Designing a minibinder against an AlpA family transcriptional regulator

This site on an AlpA family transcriptional regulator from Pseudomonadaceae mixes aromatic and aliphatic side chains with polar groups and positive charges. A binder must cover the greasy parts without stranding the polar ones away from water. All effects on binding here are estimated from computed structures, and neither has been checked by experiment.

Target sequence: MPTIALPLRQQREPQREASTPKELAPVRRFIKLPAVRELTTLSTSEIYRRISLEALPKQVMLGPKSAVWIEEEVVAWVEARIAERHDNEVA

Starting binder, 73 residues: PDDEEEREFLQNMMLQLIFEFEYMMSLLASGAMSEEEAARRYRELMRRYRELMRQMREFERSMEEELERRLRQ

Modelled complex:
Amino acid sequence: MPTIALPLRQQREPQREASTPKELAPVRRFIKLPAVRELTTLSTSEIYRRISLEALPKQVMLGPKSAVWIEEEVVAWVEARIAERHDNEVA
Amino acid sequence: PDDEEEREFLQNMMLQLIFEFEYMMSLLASGAMSEEEAARRYRELMRRYRELMRQMREFERSMEEELERRLRQ
Repeated sequence: MPTIALPLRQQREPQREASTPKELAPVRRFIKLPAVRELTTLSTSEIYRRISLEALPKQVMLGPKSAVWIEEEVVAWVEARIAERHDNEVA
Repeated sequence: PDDEEEREFLQNMMLQLIFEFEYMMSLLASGAMSEEEAARRYRELMRRYRELMRQMREFERSMEEELERRLRQ
């Protein structure tokens, strides 16, 4: 009977802290509006409406010719929407 | 291509300003925002609007210059 160090908790319950969106310093990829539309299935108008309500990650403005989004932030938004569905359906 | 992207960018920024104004008005109407905060946000929105209009005029001017250049060919 192996008396393993079960309290070791290899899965590290605080791993949720590493998924905190506030850690955006490691920018890995910018995406443009067409990719945001593809990832979210939102129209352009709805994307900007949600941005104005602070309900979708705001774009990074590189000047008058381009707006980009941080891919990780958009994906996190999508995952949050999925999580909300699970909560609603369980009720 | 680049000109189309700049036009889209400017139009989308105008759209975003409109939605921010609508959101501010809804917060004011519901009582979630004071009149003092609304006045402050309105002044900021107007500052951004004026700057955006300036950028749109510069864009239109550059497109007119490009068209004139092509017609001389």

The binder meets the target mainly through its first helix, where Glu5 and Glu8 form salt bridges with target Lys32 and Arg37. Every change is made in the binder, and each mutant is built from and compared with the incumbent, the best design so far.

1. Would glutamate 22 to tyrosine with glutamine 55 to tyrosine be expected to raise or lower binding? Lower it, most likely. Binder Glu22 only grazes target Arg49, as Gln55 does target Pro64. The mutant has no reliable modeled placement; bulky rings may fit these margins poorly.

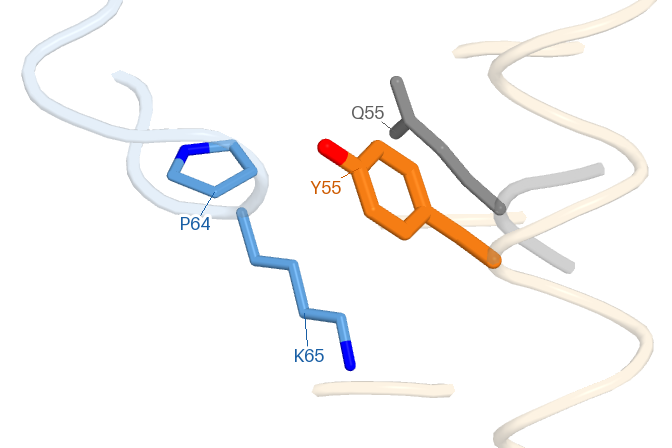
Glutamine 55 to tyrosine near target Pro64 and Lys65, with the old side chain gray, the new one orange and target residues blue. The close-ups each come from a single predicted structure, whose polar contacts are dashed; the description keeps to bonds found in a majority of the models.

2. Is glutamate 20 to glutamine with arginine 41 to lysine neutral for binding? No, it is predicted to be detrimental. Binder Glu20 rests against target Ser52, while Arg41 has no lasting target contact. Both changes are conservative, and these contacts do not explain why the mutant's position becomes uncertain.

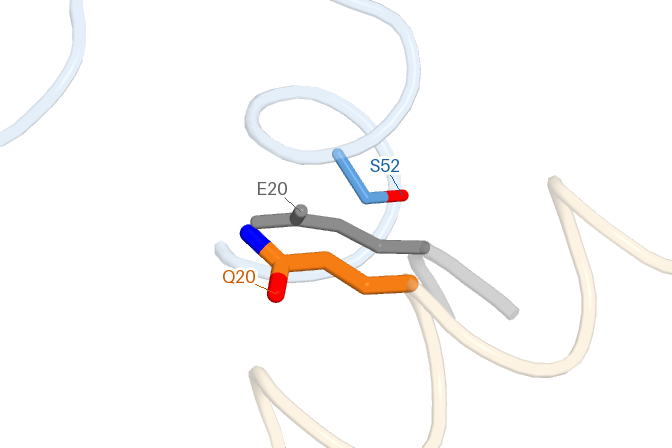
Glutamate 20 to glutamine beside target Ser52.

3. Is there any binding penalty from glutamate 6 to phenylalanine, leucine 15 to lysine and glutamate 20 to leucine? Yes, a large predicted one. The original residues touch target Lys65, Ser45 and Ser52, respectively, and no dependable complex emerges without them. Removing two acids and adding a base may suit this lysine- and arginine-bearing surface badly.

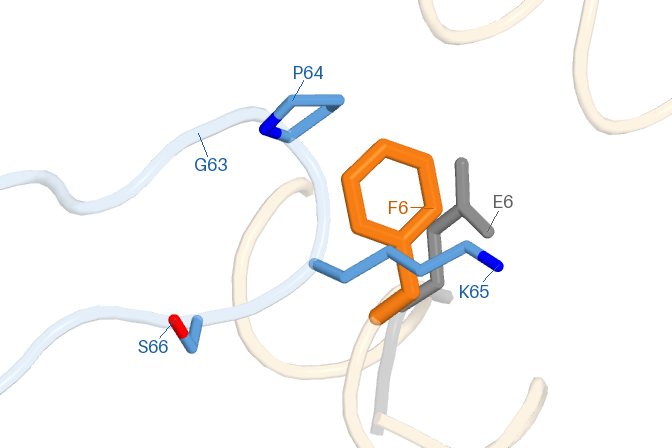
Glutamate 6 to phenylalanine, overlaid on the earlier pose near target Pro64 and Lys65.

4. Is binding impaired by glutamate 6 to tryptophan, asparagine 12 to methionine and tyrosine 23 to isoleucine? Yes, severely, by prediction. The changes replace the partners of target Lys65, Tyr48 and Leu53 at once. With the new contacts unresolved, no single change can be blamed.

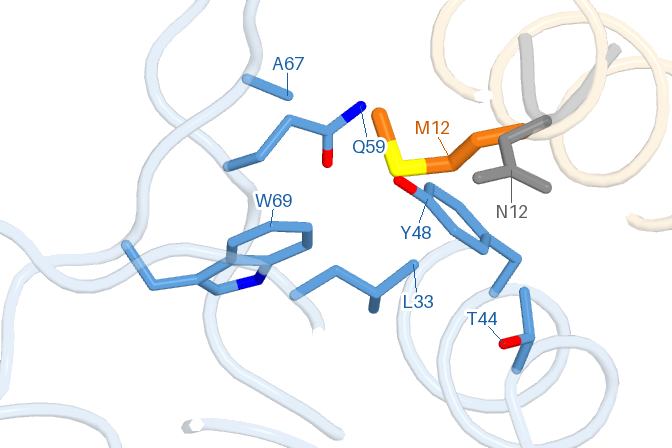
Asparagine 12 to methionine, overlaid near target Leu33, Thr44 and Tyr48.

5. Should phenylalanine 9 to leucine with phenylalanine 19 to methionine raise or lower binding? Lower it sharply, the prediction says. Binder Phe9 lies against target Met61, Pro64, Lys65 and Ala67, and Phe19 against target Ser45, Tyr48 and Arg49. The mutant cannot be placed reliably, perhaps because at least one flat ring supplies packing that its replacement cannot.

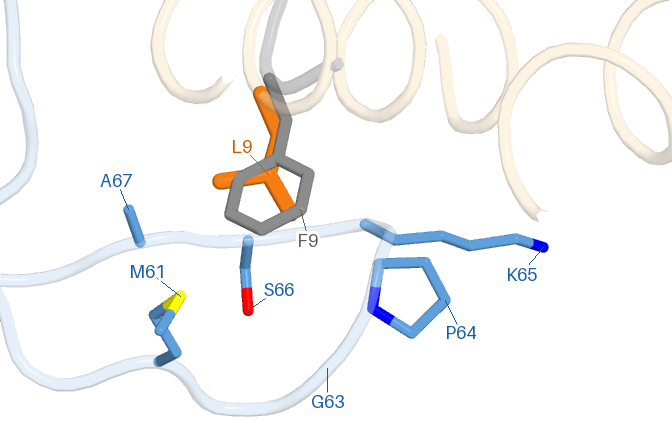
Phenylalanine 9 to leucine, overlaid near target Met61, Pro64 and Lys65.

6. Is glutamate 20 to leucine with tyrosine 23 to arginine a neutral pair? No, it is computed to be very detrimental. The old side chains meet target Ser52 and Leu53; where the new ones sit is unclear. The shift toward positive charge near target Arg49 may be unfavorable.

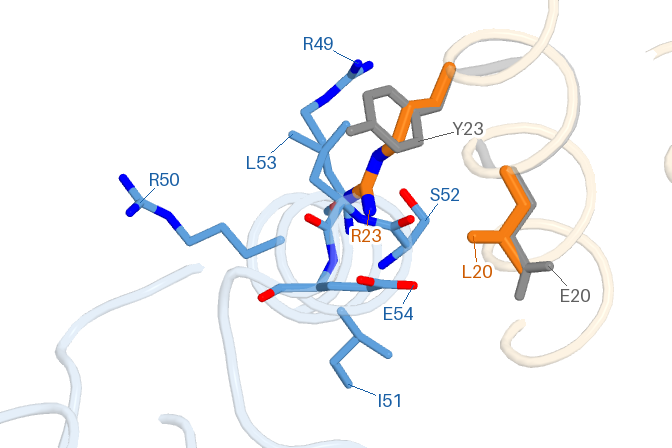
Tyrosine 23 to arginine and glutamate 20 to leucine, overlaid near target Arg49, Ser52 and Leu53.

7. Does phenylalanine 9 to valine with tyrosine 23 to histidine carry any penalty? None; it is a predicted bonus, and this mutant becomes the incumbent. Of the old ring's partners, binder Val9 keeps only target Lys65. Binder His23 still touches target Leu53, while Phe19 loses target Ser45. This sparser packing does not explain the gain, and neither change is tested alone.

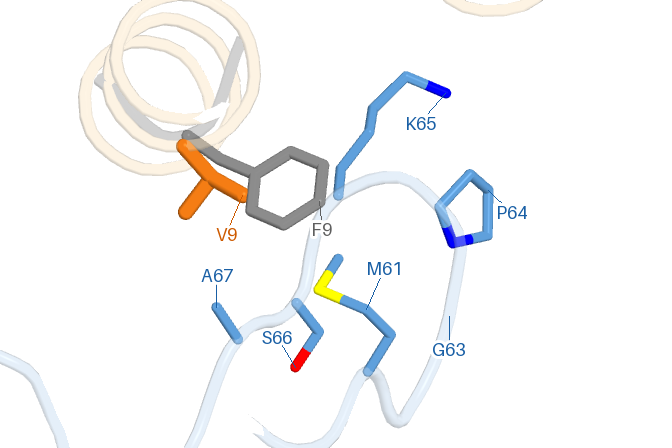
Phenylalanine 9 to valine beside target Met61, Pro64 and Lys65.

8. Is binding impaired by methionine 13 to glutamine with glutamine 16 to tyrosine? Yes, modeled binding falls steeply. In the incumbent, Met13 touches target Met61, while Gln16 leans on target Tyr48 and hydrogen-bonds to target Gln59. The mutant gives no trustworthy arrangement to show what replaces these contacts.

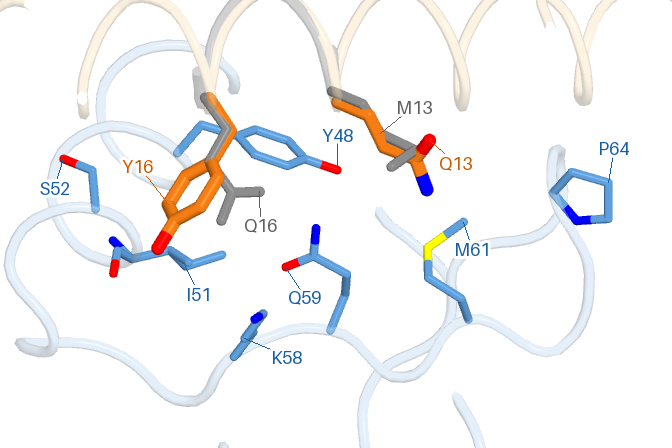
Glutamine 16 to tyrosine and methionine 13 to glutamine, overlaid near target Tyr48, Gln59 and Met61.

9. Would asparagine 12 to aspartate with tyrosine 49 to arginine be expected to raise or lower binding? Lower it greatly, most likely. Binder Asn12 lies against target Tyr48, whereas binder Tyr49, on the second helix, makes no consistent target contact. The mutant's placement is uncertain, and the cause could lie at the interface or within the binder.

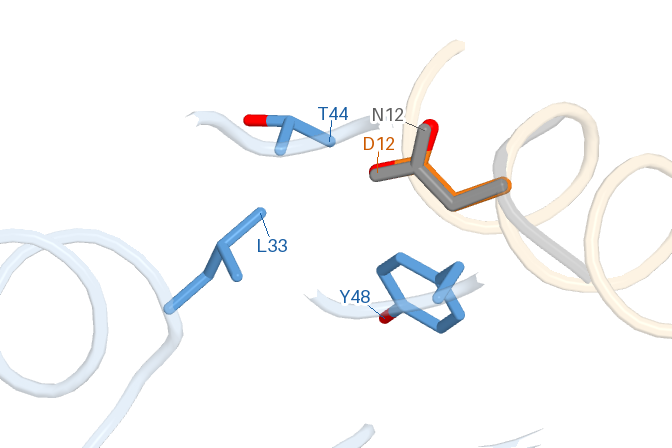
Asparagine 12 to aspartate, overlaid near target Leu33, Thr44 and Tyr48.

10. Are glutamate 20 to asparagine, glutamine 55 to methionine and serine 62 to alanine neutral together? No, they are predicted to be highly detrimental. Binder Glu20 meets target Ser52, Gln55 brushes target Pro64, and Ser62 has no regular target partner. No clear complex results. Losing Glu20 is a recurring suspect, though never an isolated one.

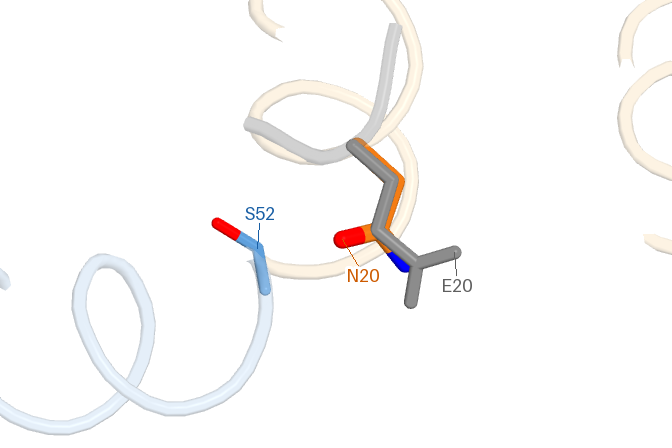
Glutamate 20 to asparagine, overlaid near target Ser52.

11. Is there any penalty from glutamine 16 to tyrosine, phenylalanine 59 to glutamine and methionine 63 to alanine? Yes, a heavy one is predicted, with no settled binding geometry. Binder Gln16, the hydrogen-bond partner of target Gln59, is gone. Binder Phe59 only skims target Lys65 and Met63 has no steady target contact, but replacing these greasy residues might loosen the binder's own fold.

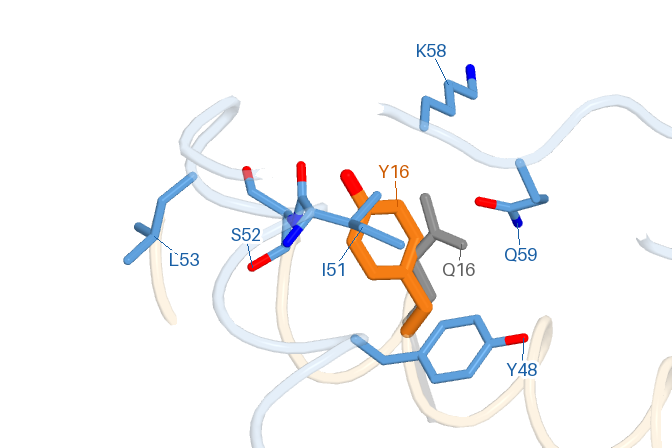
Glutamine 16 to tyrosine, overlaid near target Tyr48, Ile51 and Gln59.

12. Is binding impaired by glutamine 16 to tyrosine with glutamate 20 to asparagine? Yes, it is expected to suffer badly. These positions, a helical turn apart, together touch target Tyr48, Gln59 and Ser52. The new contacts are unresolved, and both changes have appeared in losing mutants, so their effects cannot be separated.

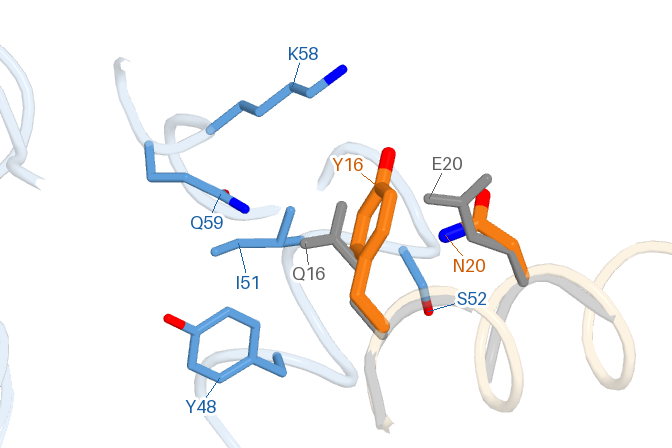
Glutamine 16 to tyrosine and glutamate 20 to asparagine, overlaid near target Tyr48, Ser52 and Gln59.

13. Should asparagine 12 to aspartate with methionine 13 to glutamine raise or lower binding? Lower it by a wide predicted margin. The original pair packs against target Tyr48 and Met61, and the mutant finds no convincing position. Added polarity here may go uncompensated in this particular design.

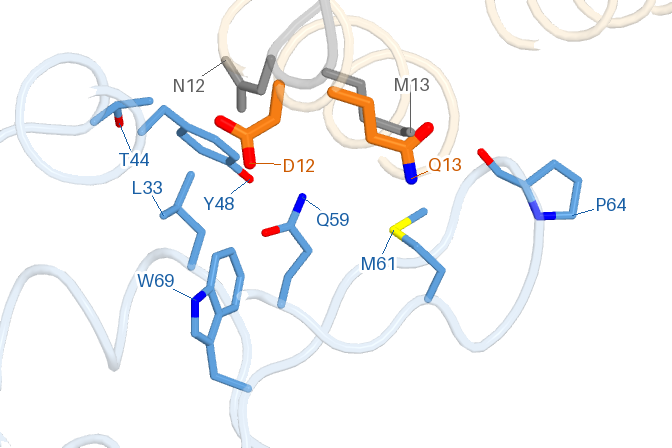
Asparagine 12 to aspartate and methionine 13 to glutamine, overlaid near target Tyr48 and Met61.

14. Are methionine 13 to glutamine, glutamine 16 to tyrosine and glutamate 35 to alanine neutral together? No, they are predicted to be strongly beneficial, and all three enter the incumbent. Binder Gln13 keeps the contact with target Met61 and hydrogen-bonds to target Tyr48 and Gln59. Binder Tyr16 spreads across target Tyr48, Ile51, Ser52, Lys58 and Gln59, so position 13 appears to take over hydrogen bonding while the ring adds packing. Binder Val9 also gains target Ser66, and Phe19 regains target Ser45. Yet only Ala35, which has no lasting target contact, separates this design from mutant 8. That change matters in this combination, for reasons the contacts do not reveal.

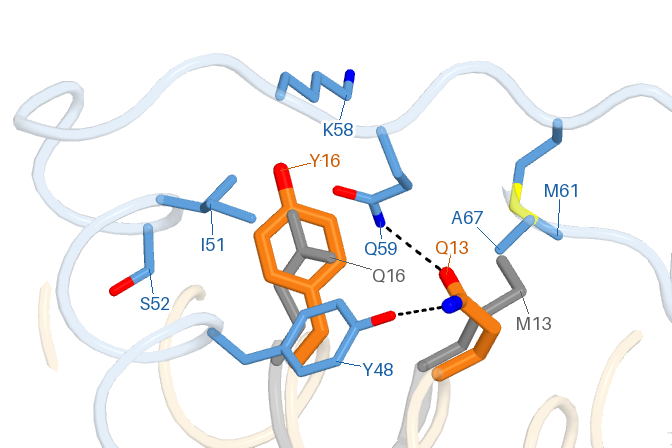
Glutamine 16 to tyrosine and methionine 13 to glutamine beside target Tyr48, Gln59 and Met61.

15. Does glutamate 6 to glutamine with leucine 15 to tyrosine carry any penalty? Yes, a large computed one. Binder Glu6 touches target Lys65, and Leu15 touches target Ser45. The mutant lacks a reliable placement; lost charge attraction or crowding by the ring could be responsible.

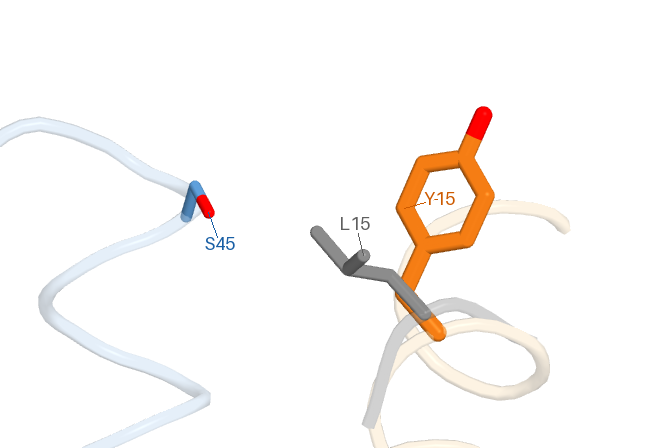
Leucine 15 to tyrosine, overlaid near target Ser45.

16. Is binding impaired by valine 9 to asparagine, tyrosine 16 to threonine and glutamate 20 to arginine? Yes, drastically in the model, which leaves the new contacts undefined. Binder Val9 sits against target Lys65 and Ser66, while Glu20 now only grazes target Ser52. Threonine is probably too small to cover the broad patch under binder Tyr16, though any of the changes may contribute.

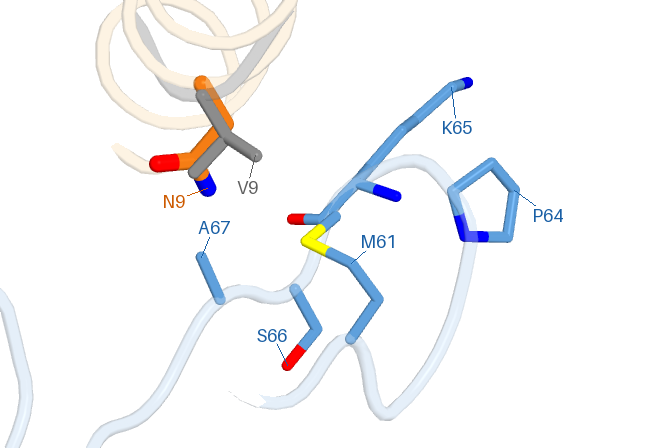
Valine 9 to asparagine, overlaid near target Lys65 and Ser66.

17. Would tyrosine 16 to leucine with phenylalanine 19 to alanine be expected to raise or lower binding? Lower it a great deal, most likely. Binder Leu16 retains target Tyr48, Ile51 and Ser52 but loses target Lys58 and Gln59. Binder Ala19 gives up target Ser45, Tyr48 and Arg49 and merely brushes target Ser52. Binder Gln13 also loses its hydrogen bond to target Tyr48, suggesting that the rings support neighboring contacts too.

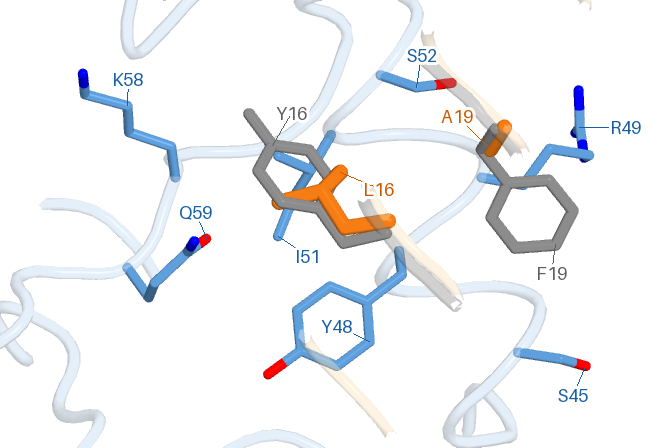
Tyrosine 16 to leucine and phenylalanine 19 to alanine beside target Ser45, Tyr48 and Gln59.

18. Is asparagine 12 to aspartate with glutamate 66 to aspartate neutral for binding? No, it is predicted to be beneficial, and both changes join the incumbent. Binder Asp12 lies against target Tyr48 as asparagine does, and position 66 has no consistent target contact before or after. Extra negative charge may suit the site, but Asp12 also appears in losing mutants 9 and 13, so any benefit seems to depend on the rest of the binder.

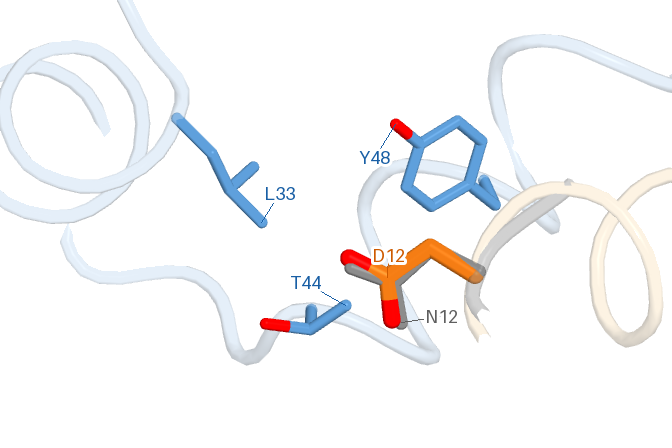
Asparagine 12 to aspartate beside target Leu33, Thr44 and Tyr48.

19. Is there any penalty from glutamate 6 to tyrosine, tyrosine 16 to asparagine and phenylalanine 19 to tryptophan? Yes, a severe one is predicted. The changes remove the salt bridge that binder Glu6 now makes with target Lys65, shrink one partner of target Tyr48 and enlarge another. Without a dependable complex, any of these remains a plausible cause.

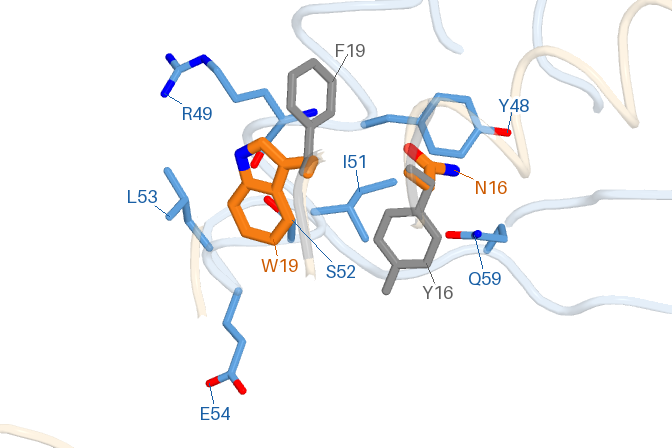
Tyrosine 16 to asparagine and phenylalanine 19 to tryptophan, overlaid near target Tyr48, Arg49 and Ser52.

The best design overall is mutant 18, predicted to bind far better than the start. It carries Val9, Asp12, Gln13, Tyr16, His23, Ala35 and Asp66.

Final sequence: PDDEEEREVLQDQMLYLIFEFEHMMSLLASGAMSAEEAARRYRELMRRYRELMRQMREFERSMEEDLERRLRQ

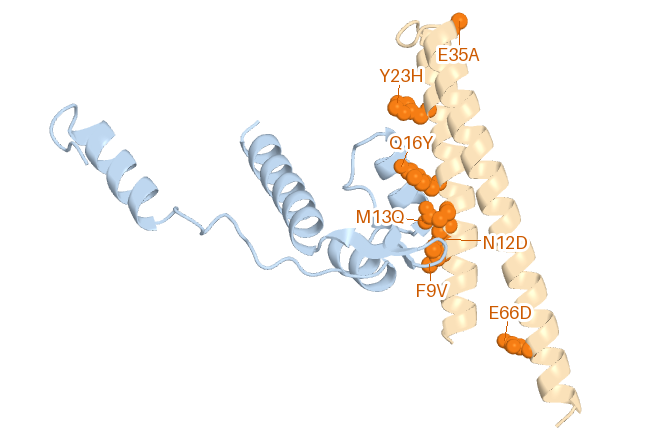
The final complex, with the target pale blue, the binder pale orange and side chains that differ from the start as orange spheres.

The predictions favor a helix that surrounds target Tyr48, with aromatic rings at binder positions 16 and 19, aspartate at 12, and an amide at 13 that hydrogen-bonds to target Tyr48 and Gln59. At one end, acids at binder positions 5 and 6 pair with target Lys32 and Lys65, and aliphatic Val9 and Leu10 also pack against that Lys65. At the other, binder His23 touches target Leu53 and hydrogen-bonds to the backbone of target Ser52. Binder Leu15 and Gln55 cover target Ser45 and Pro64.

The predictions disfavor mutants that shrink binder Tyr16 or replace Phe19, Glu6 or Glu20, although none of these changes is tested alone. They also caution against borrowing changes piecemeal: binder Gln13 and Tyr16 are favored only alongside Ala35, and Asp12 only with those three and Asp66.